Designing a minibinder for a DUF2283 protein

The target is a DUF2283 domain-containing protein from Anaerolineae.

Target sequence: MVQQLLITNHTITFDYDTLQDMLYILFEPVTGATFYEDVPDMPGIMRRYRAEDERLIGITAHNVKDRLPPGKSPEQAVRQLAQSLVEQLI

Starting binder: MDERRELAKELIRFIEEFLREHGLDDAIISVSVHIHGNRFFIKIKFRYYSGYGYELADDLKDRFDLYVELDDDDDDDDVVIIYAYPRRQ

Computed backbone of the complex, before any changes:
Amino acid sequence: MVQQLLITNHTITFDYDTLQDMLYILFEPVTGATFYEDVPDMPGIMRRYRAEDERLIGITAHNVKDRLPPGKSPEQAVRQLAQSLVEQLI
Amino acid sequence: MDERRELAKELIRFIEEFLREHGLDDAIISVSVHIHGNRFFIKIKFRYYSGYGYELADDLKDRFDLYVELDDDDDDDDVVIIYAYPRRQ
Repeated sequence: MVQQLLITNHTITFDYDTLQDMLYILFEPVTGATFYEDVPDMPGIMRRYRAEDERLIGITAHNVKDRLPPGKSPEQAVRQLAQSLVEQLI
Repeated sequence: MDERRELAKELIRFIEEFLREHGLDDAIISVSVHIHGNRFFIKIKFRYYSGYGYELADDLKDRFDLYVELDDDDDDDDVVIIYAYPRRQ
């Protein structure tokens, strides 16, 4: 389910794929080919770049269930994780 | 300069050209290269599966001096996964 975050007057979308246990955070729609690069010292967290110009277009996390904060609804926990990753990696 | 990013971009260009030369460029949904340590995972998703995976893997091996393995995605018949990493020596 695609949801939105408002950060610094920009709307960012995020989508949690429960089957693959992956969180996709996008700053803009995906057009064309992309590449992912591991974030150093953050296993399972990747930055996603548009290949044409190396623009950072998103953040992707796998193994999401193990990262969720306790004591929240699943939707709130995923939102908090997405917010935290954006704040750490931009 | 990140040499792995440059290699990833070069791989993407090569893959897109290979697919175009085989008439597959209008069937492509996505091409992505995942840089994972010293390895690359290449996922190609098609609107319909073409079966050119082994030929592409051989071309990648020869062109880029890589160890290359090919796999189908068990969860999606439309996805070809190619594992590639620098030759060790």

All structures and binding effects here are computed, not measured, and may be mistaken.

Step 1. What happens when the starting binder, our first baseline, takes R5→L + K9→A + I12→V in its first helix? Prediction: the variant comes out behind. The edits remove two positive charges and shorten a hydrophobic side chain. Neither design can be placed reliably on the target, so contacts cannot explain the difference. The baseline stays.

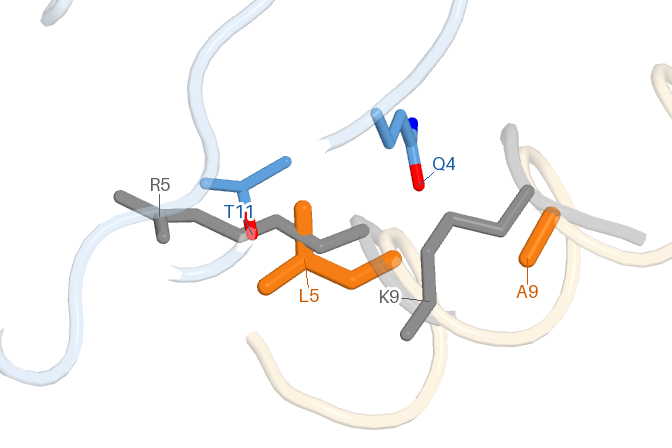
R5→L + K9→A near target Q4 and T11, with the old binder laid onto the new pose, old side chains in gray, new ones in orange and target residues in blue. These views use one predicted model apiece and draw its polar contacts as dashes; the description keeps to bonds found in a majority of the models.

Step 2. What about H34→Y alone, in the binder's first strand? Prediction: a gain. The binder now takes up a well-defined position, with its Y34 resting against target Y36 and M46. The larger aromatic ring plausibly covers this aromatic and sulfur-containing patch better than histidine does. This design becomes the baseline.

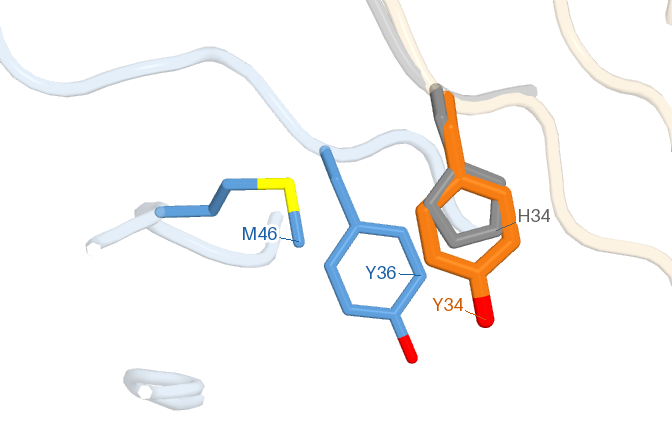
H34→Y beside target Y36 and M46.

Step 3. How does the first helix respond to R5→D + I12→T? Prediction: the calculation strongly disfavors the pair. In the baseline, binder R5 lies against target F35 and E37 and forms salt bridges with E37 and E54, while binder I12 meets target A33 and A51. The variant has no dependable placement. Aspartate would face like charges, and threonine would bring a hydroxyl to a nonpolar patch, so either could be responsible. Both are discarded.

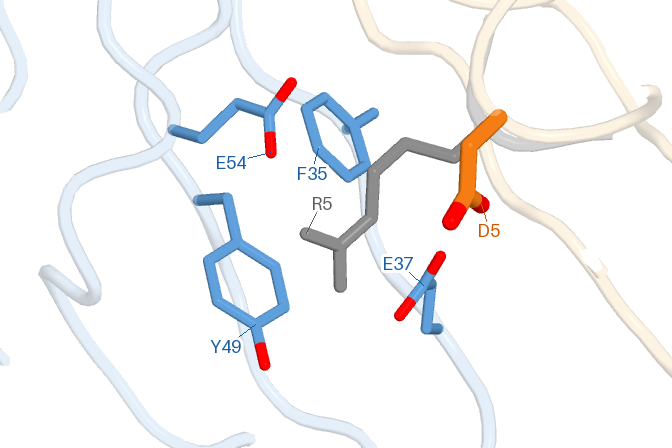
R5→D near target F35, E37, Y49 and E54, with the variant laid onto the earlier design's pose.

Step 4. Where does R47→A, in a binder loop, leave the design? Prediction: it comes out ahead. Neither the arginine nor the alanine keeps in contact with the target, so the interface offers no direct explanation. A47 is carried forward.

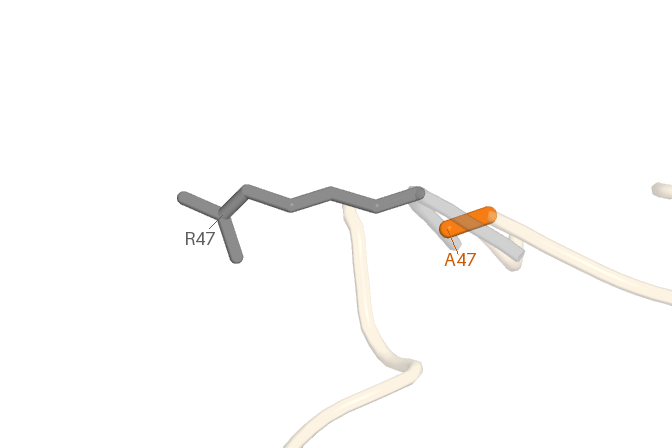
R47→A, with no target residue near enough to draw.

Step 5. What follows from E16→A + S32→V + Y34→F, across the first helix and first strand? Prediction: a large loss. Beforehand, binder E16 only grazes target A33, binder S32 hydrogen-bonds to target T34 and leans on Y36, and binder Y34 covers target Y36 and M46. Afterward, the binder's position is uncertain. Valine cannot make serine's side-chain hydrogen bond, which may contribute, but the edits cannot be judged separately. None is kept.

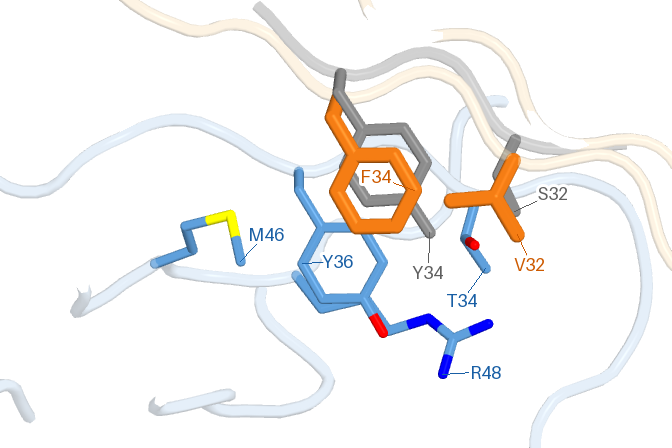
S32→V + Y34→F facing target T34, Y36, M46 and R48.

Step 6. Farther along the first strand, what does H36→T do? Prediction: the edit is disfavored. Binder H36 hydrogen-bonds to target D38 and touches M46, whereas threonine simply rests against D38. Binder I35 picks up a backbone hydrogen bond with target D38, but that apparently does not make up for the histidine's contacts in this setting. The baseline keeps H36.

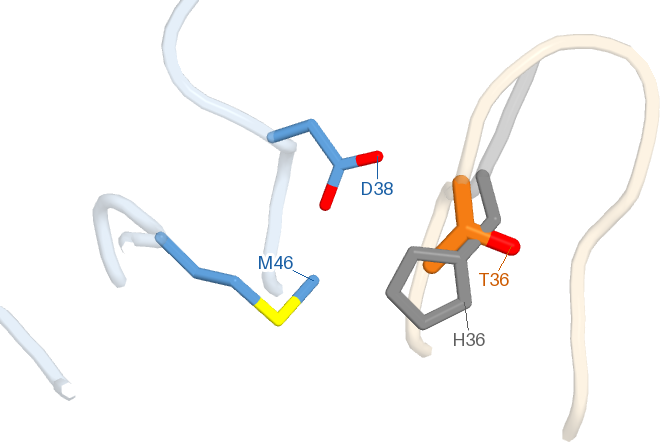
H36→T next to target D38 and M46.

Step 7. Which way does I12→V + Y34→R move the design? Prediction: it falls far behind. The baseline sets binder I12 against target A33 and A51, and binder Y34 against target Y36 and M46; the variant finds no convincing arrangement. A shorter side chain may miss the alanines, and a flexible, charged arginine may be a poor substitute for the ring. Both edits are dropped.

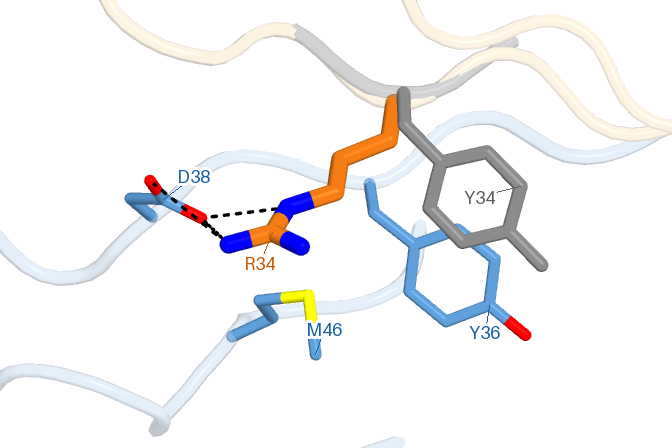
Y34→R among target Y36, D38 and M46.

Step 8. Suppose the edits are R5→A + E6→F + Y34→F: what then? Prediction: the loss is large, and the binder cannot be placed with confidence. Replacing binder E6 removes a negative charge near target E54, which might help by itself. But alanine cannot reproduce binder R5's salt bridges to target E37 and E54 or its hydrogen bond to Y49, and offers little to pack on F35. That is a plausible cost, although binder Y34, over target Y36 and M46, also loses its hydroxyl. The baseline holds.

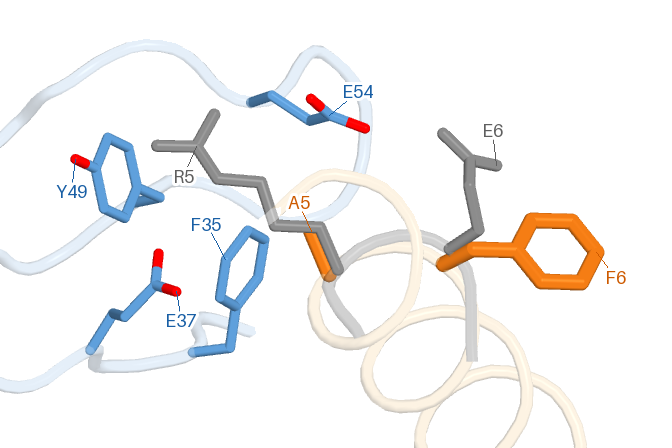
R5→A + E6→F near target F35, E37, Y49 and E54.

Step 9. How does E16→F + Y34→M fare? Prediction: it is heavily disfavored and is set aside. Binder E16 has only a glancing contact with target A33 to lose, while binder Y34 sits on target Y36 and M46. Once more, no reliable placement emerges. Every replacement of Y34 so far accompanies a large predicted loss, suggesting that tyrosine suits this patch, though each comes with other edits.

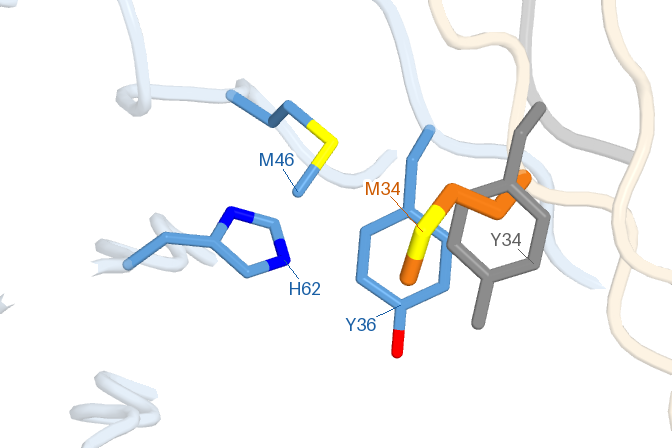
Y34→M with target Y36, M46 and H62.

Step 10. What comes of changing charges with S32→D + Y52→E + D75→R? Prediction: the calculation favors the set. Binder D32 retains serine's hydrogen bond to target T34 and its contact with Y36, and adds a salt bridge to target R48. Binder positions 52, in the second helix, and 75, in a loop, have no lasting target contact on either side of this step. The new charge pair is the likeliest explanation, though it is not isolated. All three edits enter the baseline.

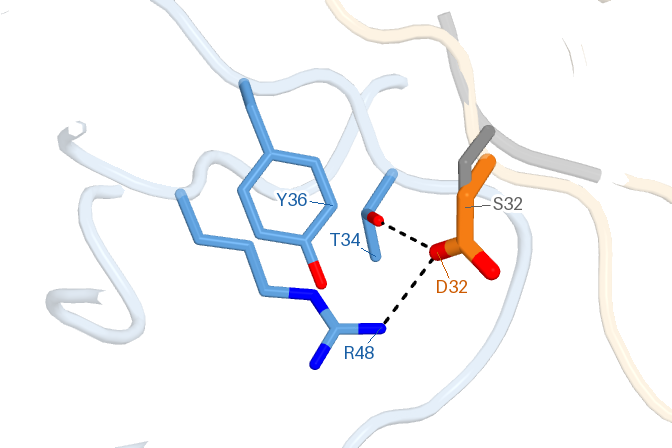
S32→D beside target T34, Y36 and R48.

Step 11. And what of K9→L + L19→S + Y83→T? Prediction: a gain, and all three are kept. In the first helix, binder L9 gives up lysine's salt bridge to target E54 but still touches that residue and now meets F35 and A51. Binder positions 19 and 83 stay out of steady contact. Elsewhere, binder V33 settles against target F35, and the backbones of binder I35 and G37 hydrogen-bond to target D38. Binder R5 loses touch with target Y49, and binder E6 is no longer close to target E54. Added nonpolar packing and longer strand pairing may together outweigh the lost contacts.

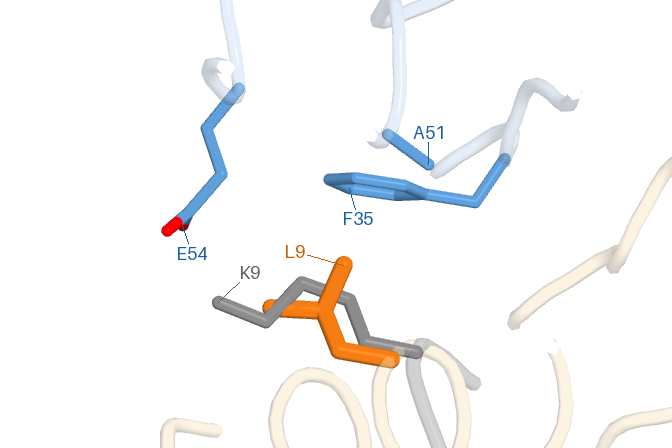
K9→L against target F35, A51 and E54.

Step 12. On this baseline, what is the effect of I15→V + H36→T? Prediction: the pair comes out ahead and is adopted. Binder position 15 has no persistent target contact either way. Binder H36 here touches and hydrogen-bonds to target D38; threonine loses the bond but packs on both D38 and M46. In step 6 the same edit loses the M46 contact, whereas here it gains it. The changed surroundings may explain the reversal, but so may I15→V.

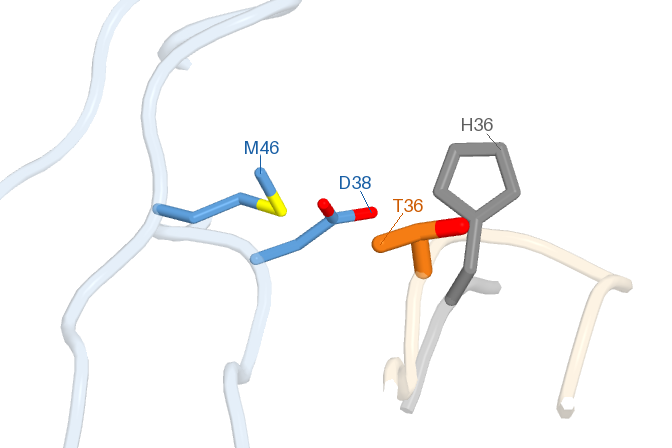
H36→T alongside target D38 and M46.

Step 13. What does the first strand make of D32→Y + I35→A? Prediction: a large loss. Binder Y32 still touches target Y36, but the hydrogen bond to T34 and salt bridge to R48 are gone. Binder A35 keeps its backbone pairing with target Y36 while losing isoleucine's pairing with D38 and packing on E37. A salt bridge from binder R75 to target D17, present in the baseline by now, also disappears. Both edits probably loosen the interface, and neither is retained.

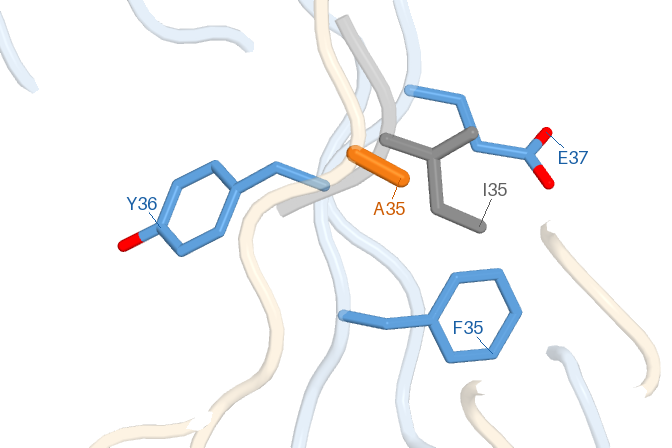
I35→A opposite target F35, Y36 and E37.

Step 14. Where does R4→H + D25→A + V31→L land? Prediction: behind the baseline, which stays. Binder positions 4 and 25 make no consistent target contact, and binder L31, like valine, touches target A33 and pairs its backbone with T34. Binder V33 loses its contact with target F35, and binder T36 trades packing on target D38 and M46 for a hydrogen bond to D38. The reduced packing may matter, but the contacts do not reveal which edit is responsible.

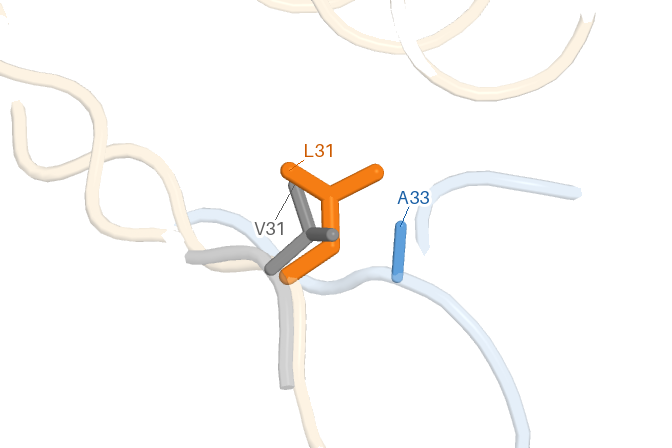
V31→L next to target A33.

Step 15. What should we expect from E16→V + D32→K + R75→N? Prediction: the calculation disfavors the set. Binder K32 still meets target Y36, but loses the hydrogen bond to T34 and puts a positive charge by R48, where aspartate makes a salt bridge. Binder N75 lacks arginine's bridge to target D17, and binder V16 loses a faint contact with target A33. Poorer charge matching is a reasonable reading, and the baseline is unchanged.

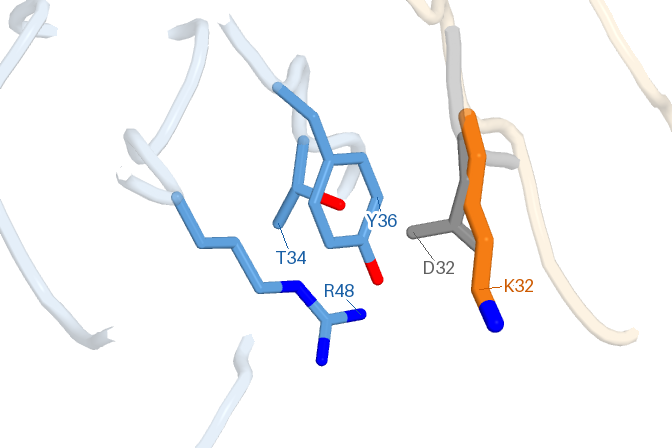
D32→K near target T34, Y36 and R48.

Step 16. What does V31→L do by itself? Prediction: essentially no change, so the baseline keeps valine. Either side chain touches target A33, and the backbone bond to target T34 persists. Binder V33 again loses its contact with target F35, apparently at little cost. The predicted loss in step 14 therefore probably involves R4→H or D25→A, alone or in combination with the other edits.

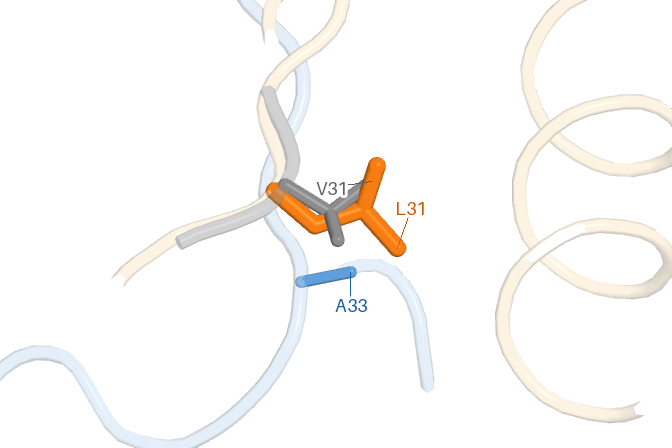
V31→L with target A33.

The best design is the baseline from step 12, which comes out far ahead of the start in the prediction and has a confidently modelled interface. It carries K9→L + I15→V + L19→S + S32→D + H34→Y + H36→T + R47→A + Y52→E + D75→R + Y83→T.

Final binder: MDERRELALELIRFVEEFSREHGLDDAIISVDVYITGNRFFIKIKFAYYSGEGYELADDLKDRFDLYVELDDDDRDDDVVIITAYPRRQ

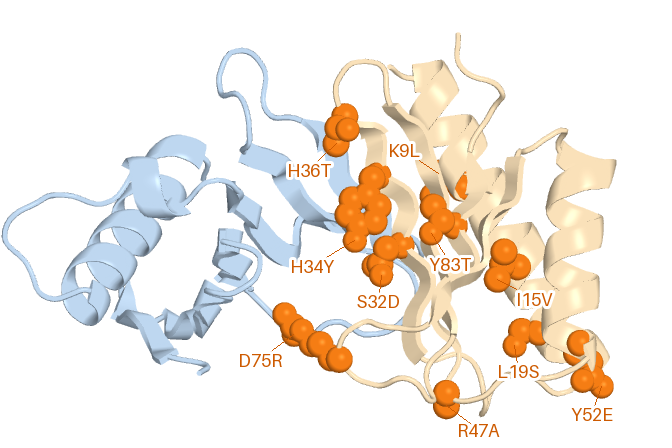
The whole final complex, with the target in pale blue, the binder in pale orange and side chains that differ from the start as orange spheres.

So what does this target want? The predictions favor a binder strand, positions 31 to 36, running alongside the target's own strand. The backbones of binder V31, V33 and I35, followed by loop residue G37, hydrogen-bond along target T34, Y36 and D38. On that strand, the favored side chains are an aspartate at 32 for target T34 and R48, a tyrosine at 34 for target Y36, and a substantial aliphatic group at 35 against target E37. Of these, only the tyrosine is supported by a single-edit comparison. Binder position 31 accepts valine or leucine, and the choice at 36 seems to depend on context, with the favored residue in steps 6 and 12 being the one that reaches target M46.

On the binder's first helix, the predictions favor arginine at 5 for target E37 and E54, with leucine at 9 and isoleucine at 12 covering target A33, F35 and A51. A loop arginine at binder position 75 can pair with target D17.

What should a designer avoid? The calculation disfavors variants that remove the binder's positive charge at 5, shrink 12 or 35, replace the tyrosine at 34, or put valine, tyrosine or lysine at 32. These warnings come from combined edits, so they are best read together: preserve the strand pairing, keep the nonpolar patches covered, and meet the surrounding target charges with their opposites.